# Reviewing a minibinder against a Cytophagales cupin protein

The target was a cupin domain-containing protein from Cytophagales.

Target sequence: MNMPLHIEERALYQNDLFKVVQLAGAERQRLRTRYATGEQFMIVKKGRLIIHLNGTDHELSRGKTLVVPAGQPYGLRAMTSFEVISVMGPSVVTTFADE

Starting binder: MEIEEIAKELLRLAEEIIERHKKIEDKKGRRIFLKAASAHFPPEVYELILESEEFDDEEVIEIIERLLRFMAKRLLEELSQ

The two are predicted to dock like this:
């Protein structure tokens, strides 16, 4: 099994009301710091990870949730392999913040 | 109109899930109730949360309640713009 080189982002569903994206990655992988144009409701399906948000590290594991506010920079680093489901408005987009 | 009515229904369901799941004694009955209460979710969200064997009943209930409130809040904020 090849380990993914980057945290994978996969759009799972979209309708007129909301959009669902999956984030998945391997231990020690990181998501580049980014902003979203709308709120995101994140649900940890598997594993453990840290989301750095507004100066705070939020350690999350299976069954935990976190709301990421619009416009707030956040980063993610995986403590194990993980899967996160993020629910948001259909027009929400993310932009990298650390280039 | 439908967006405001959807948002109100989502909030009503969020409150109902907390109150009613405690009254259903068997796991199968609770799952049927949660499935019906989650009819407004797309199948992908439902399948990832409710059909997943990874979450226990209490985790599912908490996730669904919070998700319903999040979705309702977002829809109501859209209307105020």
């Amino acid at each position: 099994m090849n380990m993914p080189l980057h945290i994978e982002e996969r759009a799972l569903y979209q309708n007129d009301l909301f959009k669902v994206v999956q984030l998945a990655g391997a231990e020690r992988q990181r998501l580049r710091t980014r902003y979203a144009t709308g709120e995101q409701f994140m649900i940890v399906k598997k594993g453990r990870l840290i989301i750095h948000l507004n100066g705070t590290d939020h350690e999350l594991s299976r069954g935990k949730t976190l709301v990421v506010p619009a416009g707030q920079p956040y980063g993610l680093r995986a403590m194990t392999s993980f899967e996160v489901i993020s629910v948001m408005g259909p027009s929400v987009v993310t932009t990298f913040a650390d280039e | 109109m439908e967006i405001e009515e959807i948002a109100k229904e989502l909030l009503r369901l969020a409150e109902e899930i907390i109150e009613r799941h405690k009254k259903i004694e068997d796991k199968k009955g609770r799952r049927i109730f949660l499935k019906a209460a989650s009819a407004h979710f797309p199948p992908e969200v439902y399948e990832l949360i409710l059909e997943s064997e990874e979450f226990d009943d209490e985790e599912v209930i908490e996730i669904i309640e919070r998700l319903l409130r999040f979705m309702a809040k977002r829809l109501l904020e859209e209307l105020s713009q």

All structures and binding changes described here were computed, not measured.

## Trial 1: Phe70 to His

Swapping binder Phe70 to His had a strongly negative predicted effect. From helix 4, the phenyl ring had rested against target Glu39, Gln40, Phe41 and Val87, but the variant could not be placed reliably. Histidine was probably too small and polar for this patch.

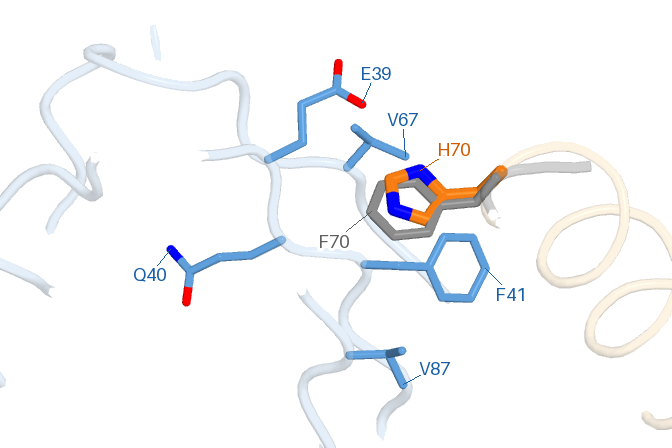
Phe70 to His, with the old side chain gray, the new one orange, and target residues including Glu39, Phe41 and Val87 blue. Each close-up shows one of several predicted models, with close polar atoms joined by dashes; some don't hold up in repeat predictions, and the text doesn't count them.

## Trial 2: Arg66 to Asp, Phe70 to His, Lys73 to Leu

The predicted effect of these helix 4 swaps was strongly negative, leaving no dependable complex. Binder Arg66 had touched target Phe41 and hydrogen-bonded to Thr65, while binder Lys73 had paired with target Glu39. His70 alone could explain the loss.

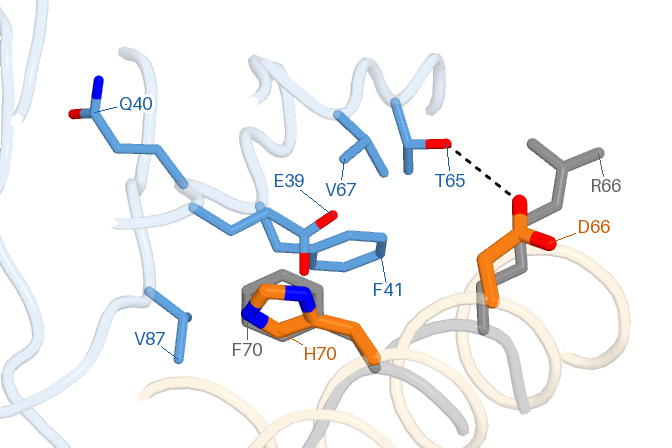
Phe70 to His and Arg66 to Asp beside target Phe41, Thr65 and Val87.

## Trial 3: Phe55 to Glu, Phe70 to Leu, Lys73 to Leu

Together, these swaps had a large negative predicted effect, and the binding position became uncertain. The binder's loop residue Phe55 had lain against target Lys45, Arg62 and Gly63. Removing both aromatic rings plausibly cost too much packing.

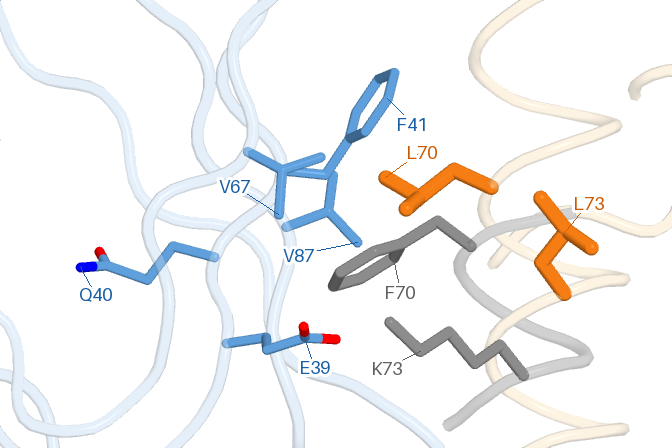
Phe70 to Leu and Lys73 to Leu, overlaid on the earlier pose near target Glu39 and Phe41.

## Trial 4: Leu48 to Phe

Changing binder Leu48 to Phe had a positive predicted effect, and the swap entered the working design. This helix 3 residue kept target Lys45 as a neighbour and traded Ile85 for Ile43, suggesting that the ring suited the nonpolar surface of that strand.

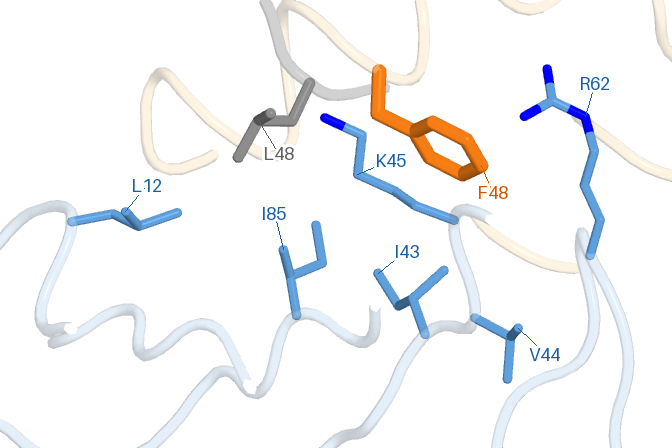
Leu48 to Phe among target Ile43, Lys45 and Ile85.

## Trial 5: Met71 to Gln

The predicted effect of Met71 to Gln, in binder helix 4, was negative. Both side chains touched target Phe18, but a polar amide was probably a poorer partner for that ring. Among other shifts, binder Phe70 lost target Val87.

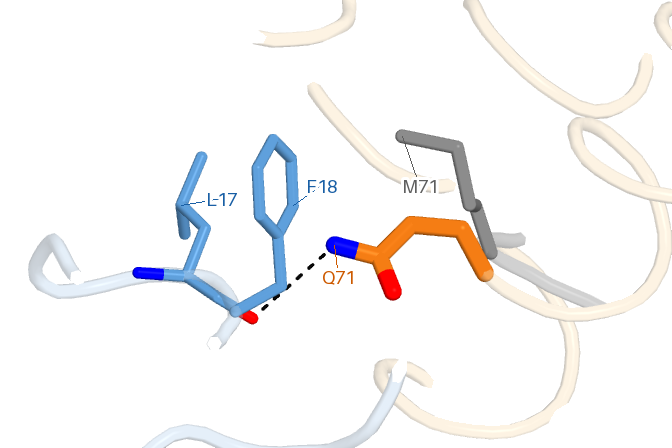
Met71 to Gln beside target Leu17 and Phe18.

## Trial 6: Phe70 to Trp, Arg74 to Met

This pair was neutral in the predictions and was not kept. Binder Trp70 retained the old ring's partners, added target Phe18 and Val67, and hydrogen-bonded to Glu39. Binder Met74 kept target Phe18 and added Glu39, while binder Leu67 lost target Val87. The broader contact brought no evident gain.

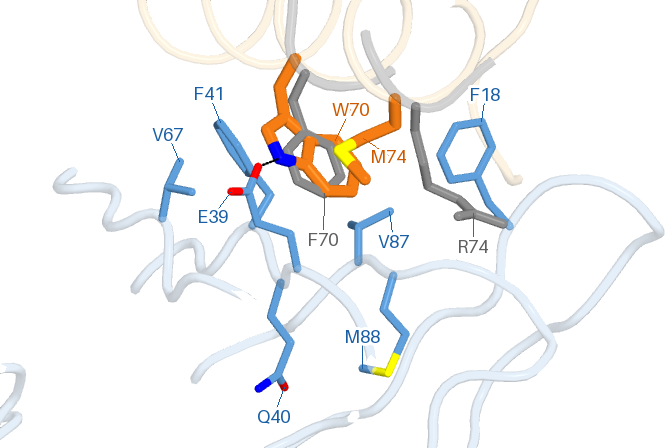
Phe70 to Trp and Arg74 to Met near target Phe18, Glu39 and Phe41.

## Trial 7: Phe55 to Gln, Met71 to Leu, Lys73 to Asn

A strongly negative predicted effect followed these swaps, with no credible docked arrangement. They altered the binder's packing against target Arg62, Gly63 and Phe18 and removed its salt bridge to Glu39, so no single cause stood out.

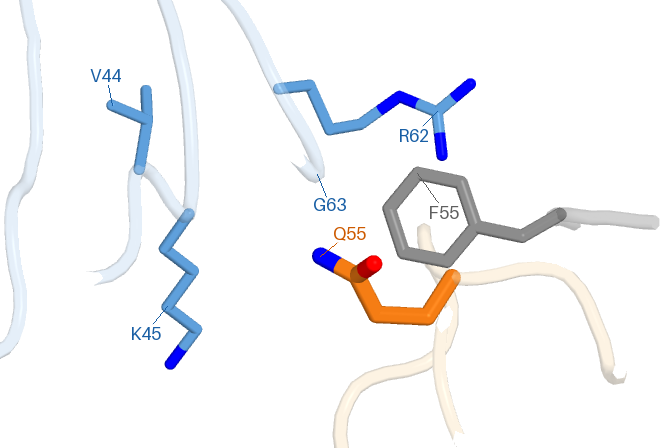
Phe55 to Gln beside target Lys45, Arg62 and Gly63.

## Trial 8: Glu44 to Pro, Glu59 to Asp, Phe70 to Trp

The predicted effect was positive, and all three swaps were carried forward. Early in helix 3, binder Pro44 kept target Leu12 and added Tyr13 and Val20. Binder Asp59 formed a salt bridge to target Lys64, where glutamate had lacked a steady partner. The binder's larger Trp70 ring reached target Phe18, Val67 and Met88 and hydrogen-bonded to Glu39. Any of these gains may have contributed.

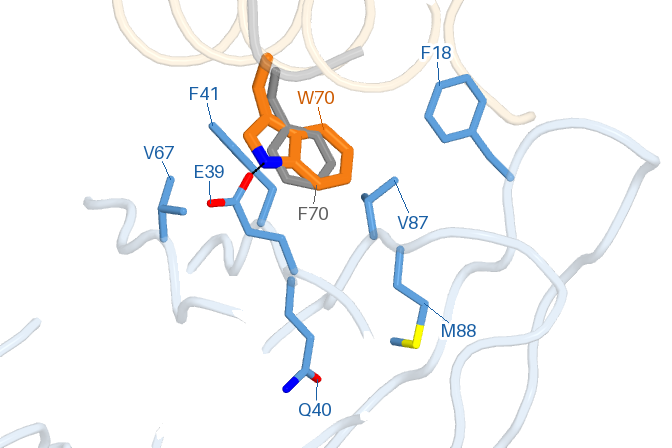
Phe70 to Trp among target Phe18, Glu39, Phe41 and Met88.

## Trial 9: Phe55 to Tyr, Asp59 to Leu, Trp70 to Val

This combination's predicted effect was strongly negative, and the binder's placement was unresolved. Leucine could not keep the salt bridge to target Lys64, and valine probably left much of the patch around target Phe41 uncovered. The tyrosine's role could not be separated.

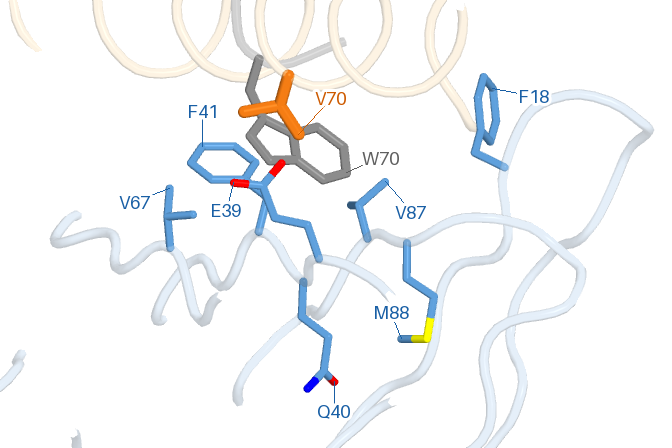
Trp70 to Val facing target Phe18, Phe41 and Val87.

## Trial 10: Met71 to Gln

With Trp70 now in the binder, Met71 to Gln had a strongly negative predicted effect. Glutamine still met target Phe18, but binder Trp70 lost target Phe18 and Gln40, and binder Leu75 lost target Leu17. Methionine seemed to support the packing around it.

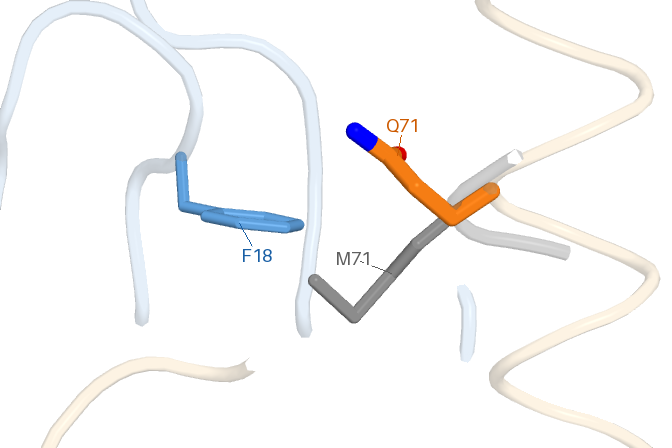
Met71 to Gln next to target Phe18.

## Trial 11: Phe48 to Met

Swapping binder Phe48 to Met had a neutral predicted effect, so phenylalanine stayed. Methionine held target Ile43 and Lys45 but lost Ile85, while binder Glu54 and Asp59 gained packing against target Arg62 and Gly63, respectively. A flexible hydrophobic chain apparently served as well as a ring.

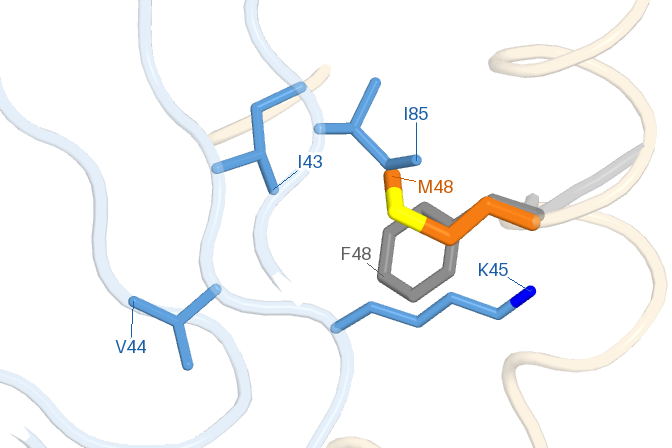
Phe48 to Met beside target Ile43, Lys45 and Ile85.

## Trial 12: Glu54 to Lys, Leu75 to Met

The predicted effect was again neutral, and neither swap was retained. Binder loop position 54 lost its salt bridge to target Arg62, and binder Met75 kept target Phe18 but not Leu17. Neither lost contact appeared essential.

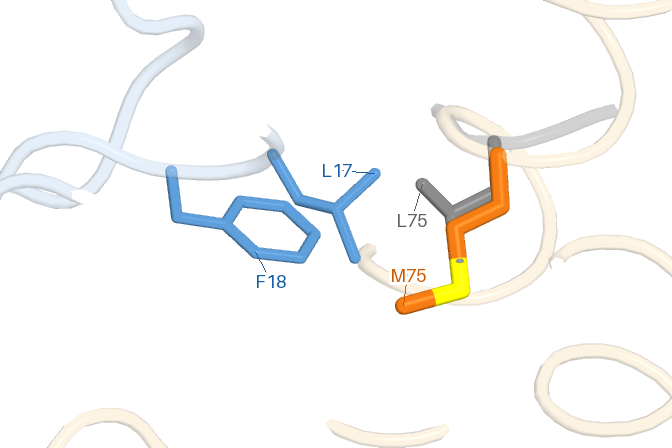
Leu75 to Met near target Leu17 and Phe18.

## Trial 13: Phe48 to Met, Phe55 to Leu, Leu67 to Phe

These swaps had a negative predicted effect. Binder Phe67 added target Val87, but binder Leu55 lost target Gly63 and binder Leu75 lost target Leu17 and Phe18. Since Met48 alone had been neutral, the other swaps were the likelier causes.

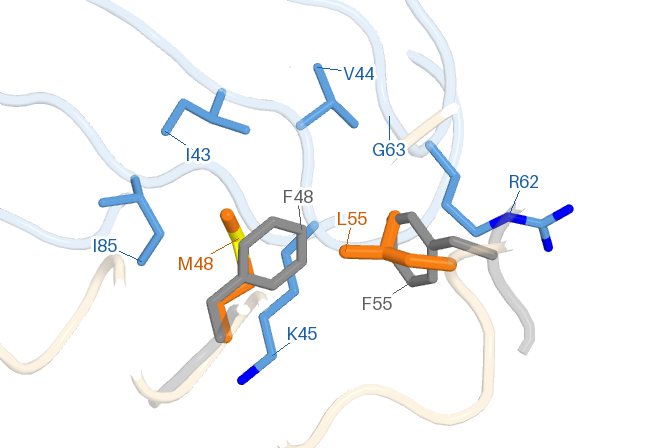
Phe48 to Met and Phe55 to Leu near target Ile43, Arg62 and Gly63.

## Trial 14: Ile63 to Glu, Lys73 to His

For this helix 4 pair, the predicted effect was strongly negative. Binder Glu63 hydrogen-bonded to target Thr65 but gave up isoleucine's contacts with target Ile43 and Gly63. The salt bridges to target Glu39 and Lys64 also disappeared. Placing a charge on a nonpolar patch was probably costly.

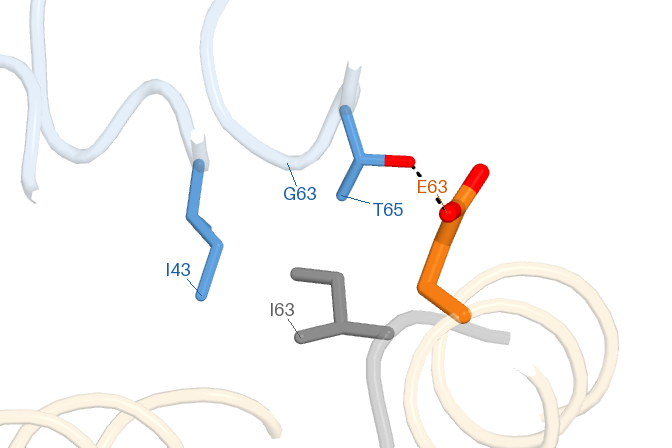
Ile63 to Glu among target Ile43, Gly63 and Thr65.

## Trial 15: Val45 to Phe, Phe48 to Gln, Ile63 to Tyr

The predicted effect was large and negative, with no trustworthy complex to inspect. Binder Val45 had only grazed target Val20, Ile43, Ile85 and Val87. New rings at binder positions 45 and 63 may have crowded the interface, while Gln48 removed hydrophobic surface.

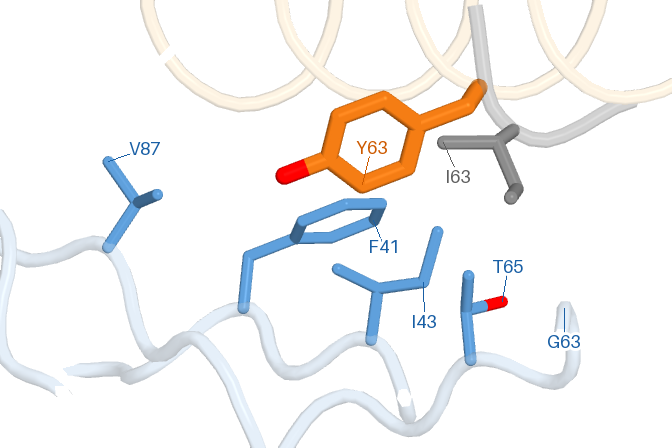
Ile63 to Tyr near target Phe41, Ile43 and Thr65.

## Trial 16: Pro44 to Glu, Phe48 to Glu, Trp70 to Phe

This set produced a strongly negative predicted effect. Binder Glu44 lost target Tyr13 and Val20, and binder Phe70 lost target Phe18, Val67 and the hydrogen bond to Glu39. Binder Glu48 gained a salt bridge to target Lys45 but lost Ile43 and Ile85. The charge pair apparently could not replace so much packing.

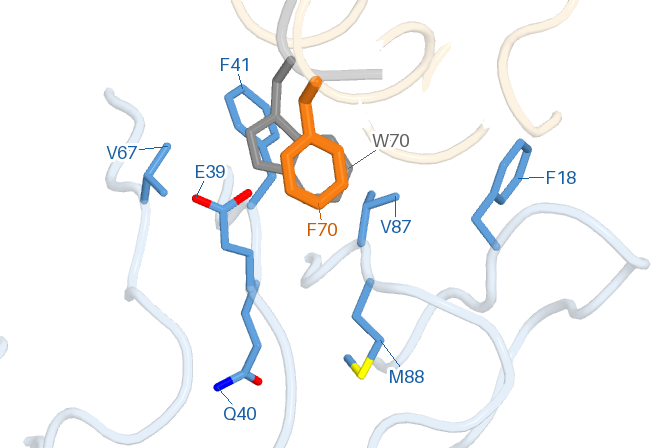
Trp70 to Phe beside target Phe18, Glu39 and Phe41.

## Trial 17: Phe48 to Met, Glu78 to Lys

The pair had a positive predicted effect and joined the working design. In helix 4, binder Lys78 lay against target Leu17, where glutamate had made no lasting contact. Binder Met48 again lost target Ile85, while binder Phe55 gained target Lys45. Met48 alone had been neutral, which pointed to lysine, perhaps through its long aliphatic stem, or to the combination.

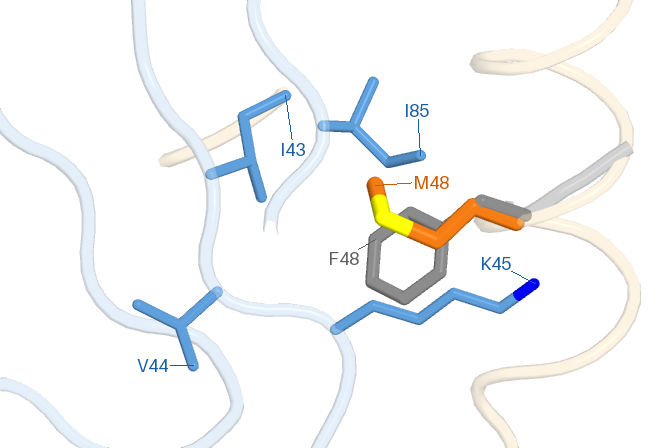
Phe48 to Met among target Ile43, Lys45 and Ile85.

## Trial 18: Phe55 to Val, Arg66 to Ile, Arg74 to Tyr

The predicted effect of these swaps was negative. Binder Tyr74 gained target Gly89 and a hydrogen bond to the Leu17 backbone. However, binder Val55 lost target Lys45 and Gly63, and binder Ile66 could not hydrogen-bond to target Thr65. Those losses probably outweighed the gains.

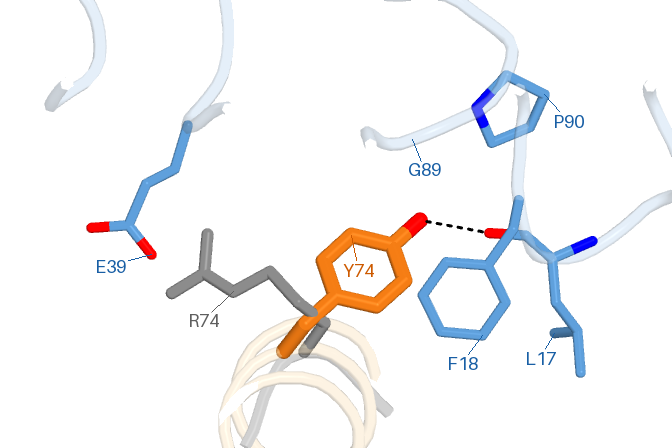
Arg74 to Tyr near target Leu17, Phe18 and Gly89.

## The final design and what the target favors

The trial 17 design was the best overall, with a large predicted gain over the start. It carried Glu44 to Pro, Leu48 to Met, Glu59 to Asp, Phe70 to Trp and Glu78 to Lys.

Final binder: MEIEEIAKELLRLAEEIIERHKKIEDKKGRRIFLKAASAHFPPPVYEMILESEEFDDEDVIEIIERLLRWMAKRLLEKLSQ

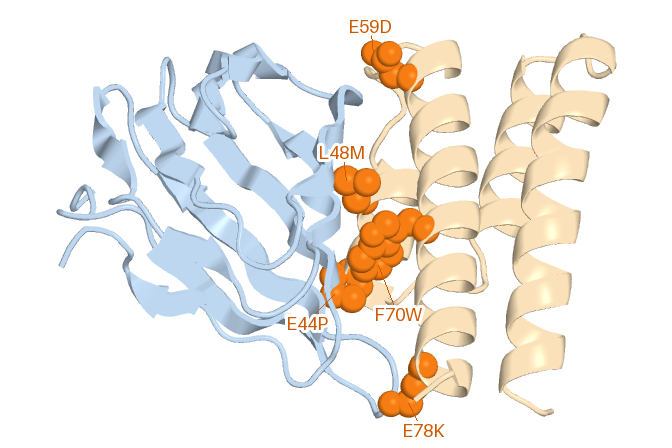
The final complex, with the target pale blue, the binder pale orange, and side chains that differ from the start as orange spheres.

The predictions favored a large aromatic residue at binder position 70, covering the target surface around Phe41 and Val87. Tryptophan added a hydrogen bond to target Glu39, although its benefit was never isolated. They also favored binder Met71 against target Phe18, and Phe or Met at binder position 48 against target Ile43 and Lys45.

Combined swaps gave less direct support to the binder's Phe55 and Ile63 around target Gly63, its Pro44 against target Tyr13, and its Lys78 against target Leu17. Around this packing, binder Asp59 paired with target Lys64, and binder Arg66 hydrogen-bonded to target Thr65.

The predictions disfavored histidine at binder position 70 and glutamine at 71. They also went against combinations that put an aliphatic residue at 70, replaced Phe55, or made 48 or 63 polar. Variants that gave up nonpolar packing at 48 or 63 for a hydrogen bond or salt bridge fared poorly, so the modelled preference was to keep those positions hydrophobic.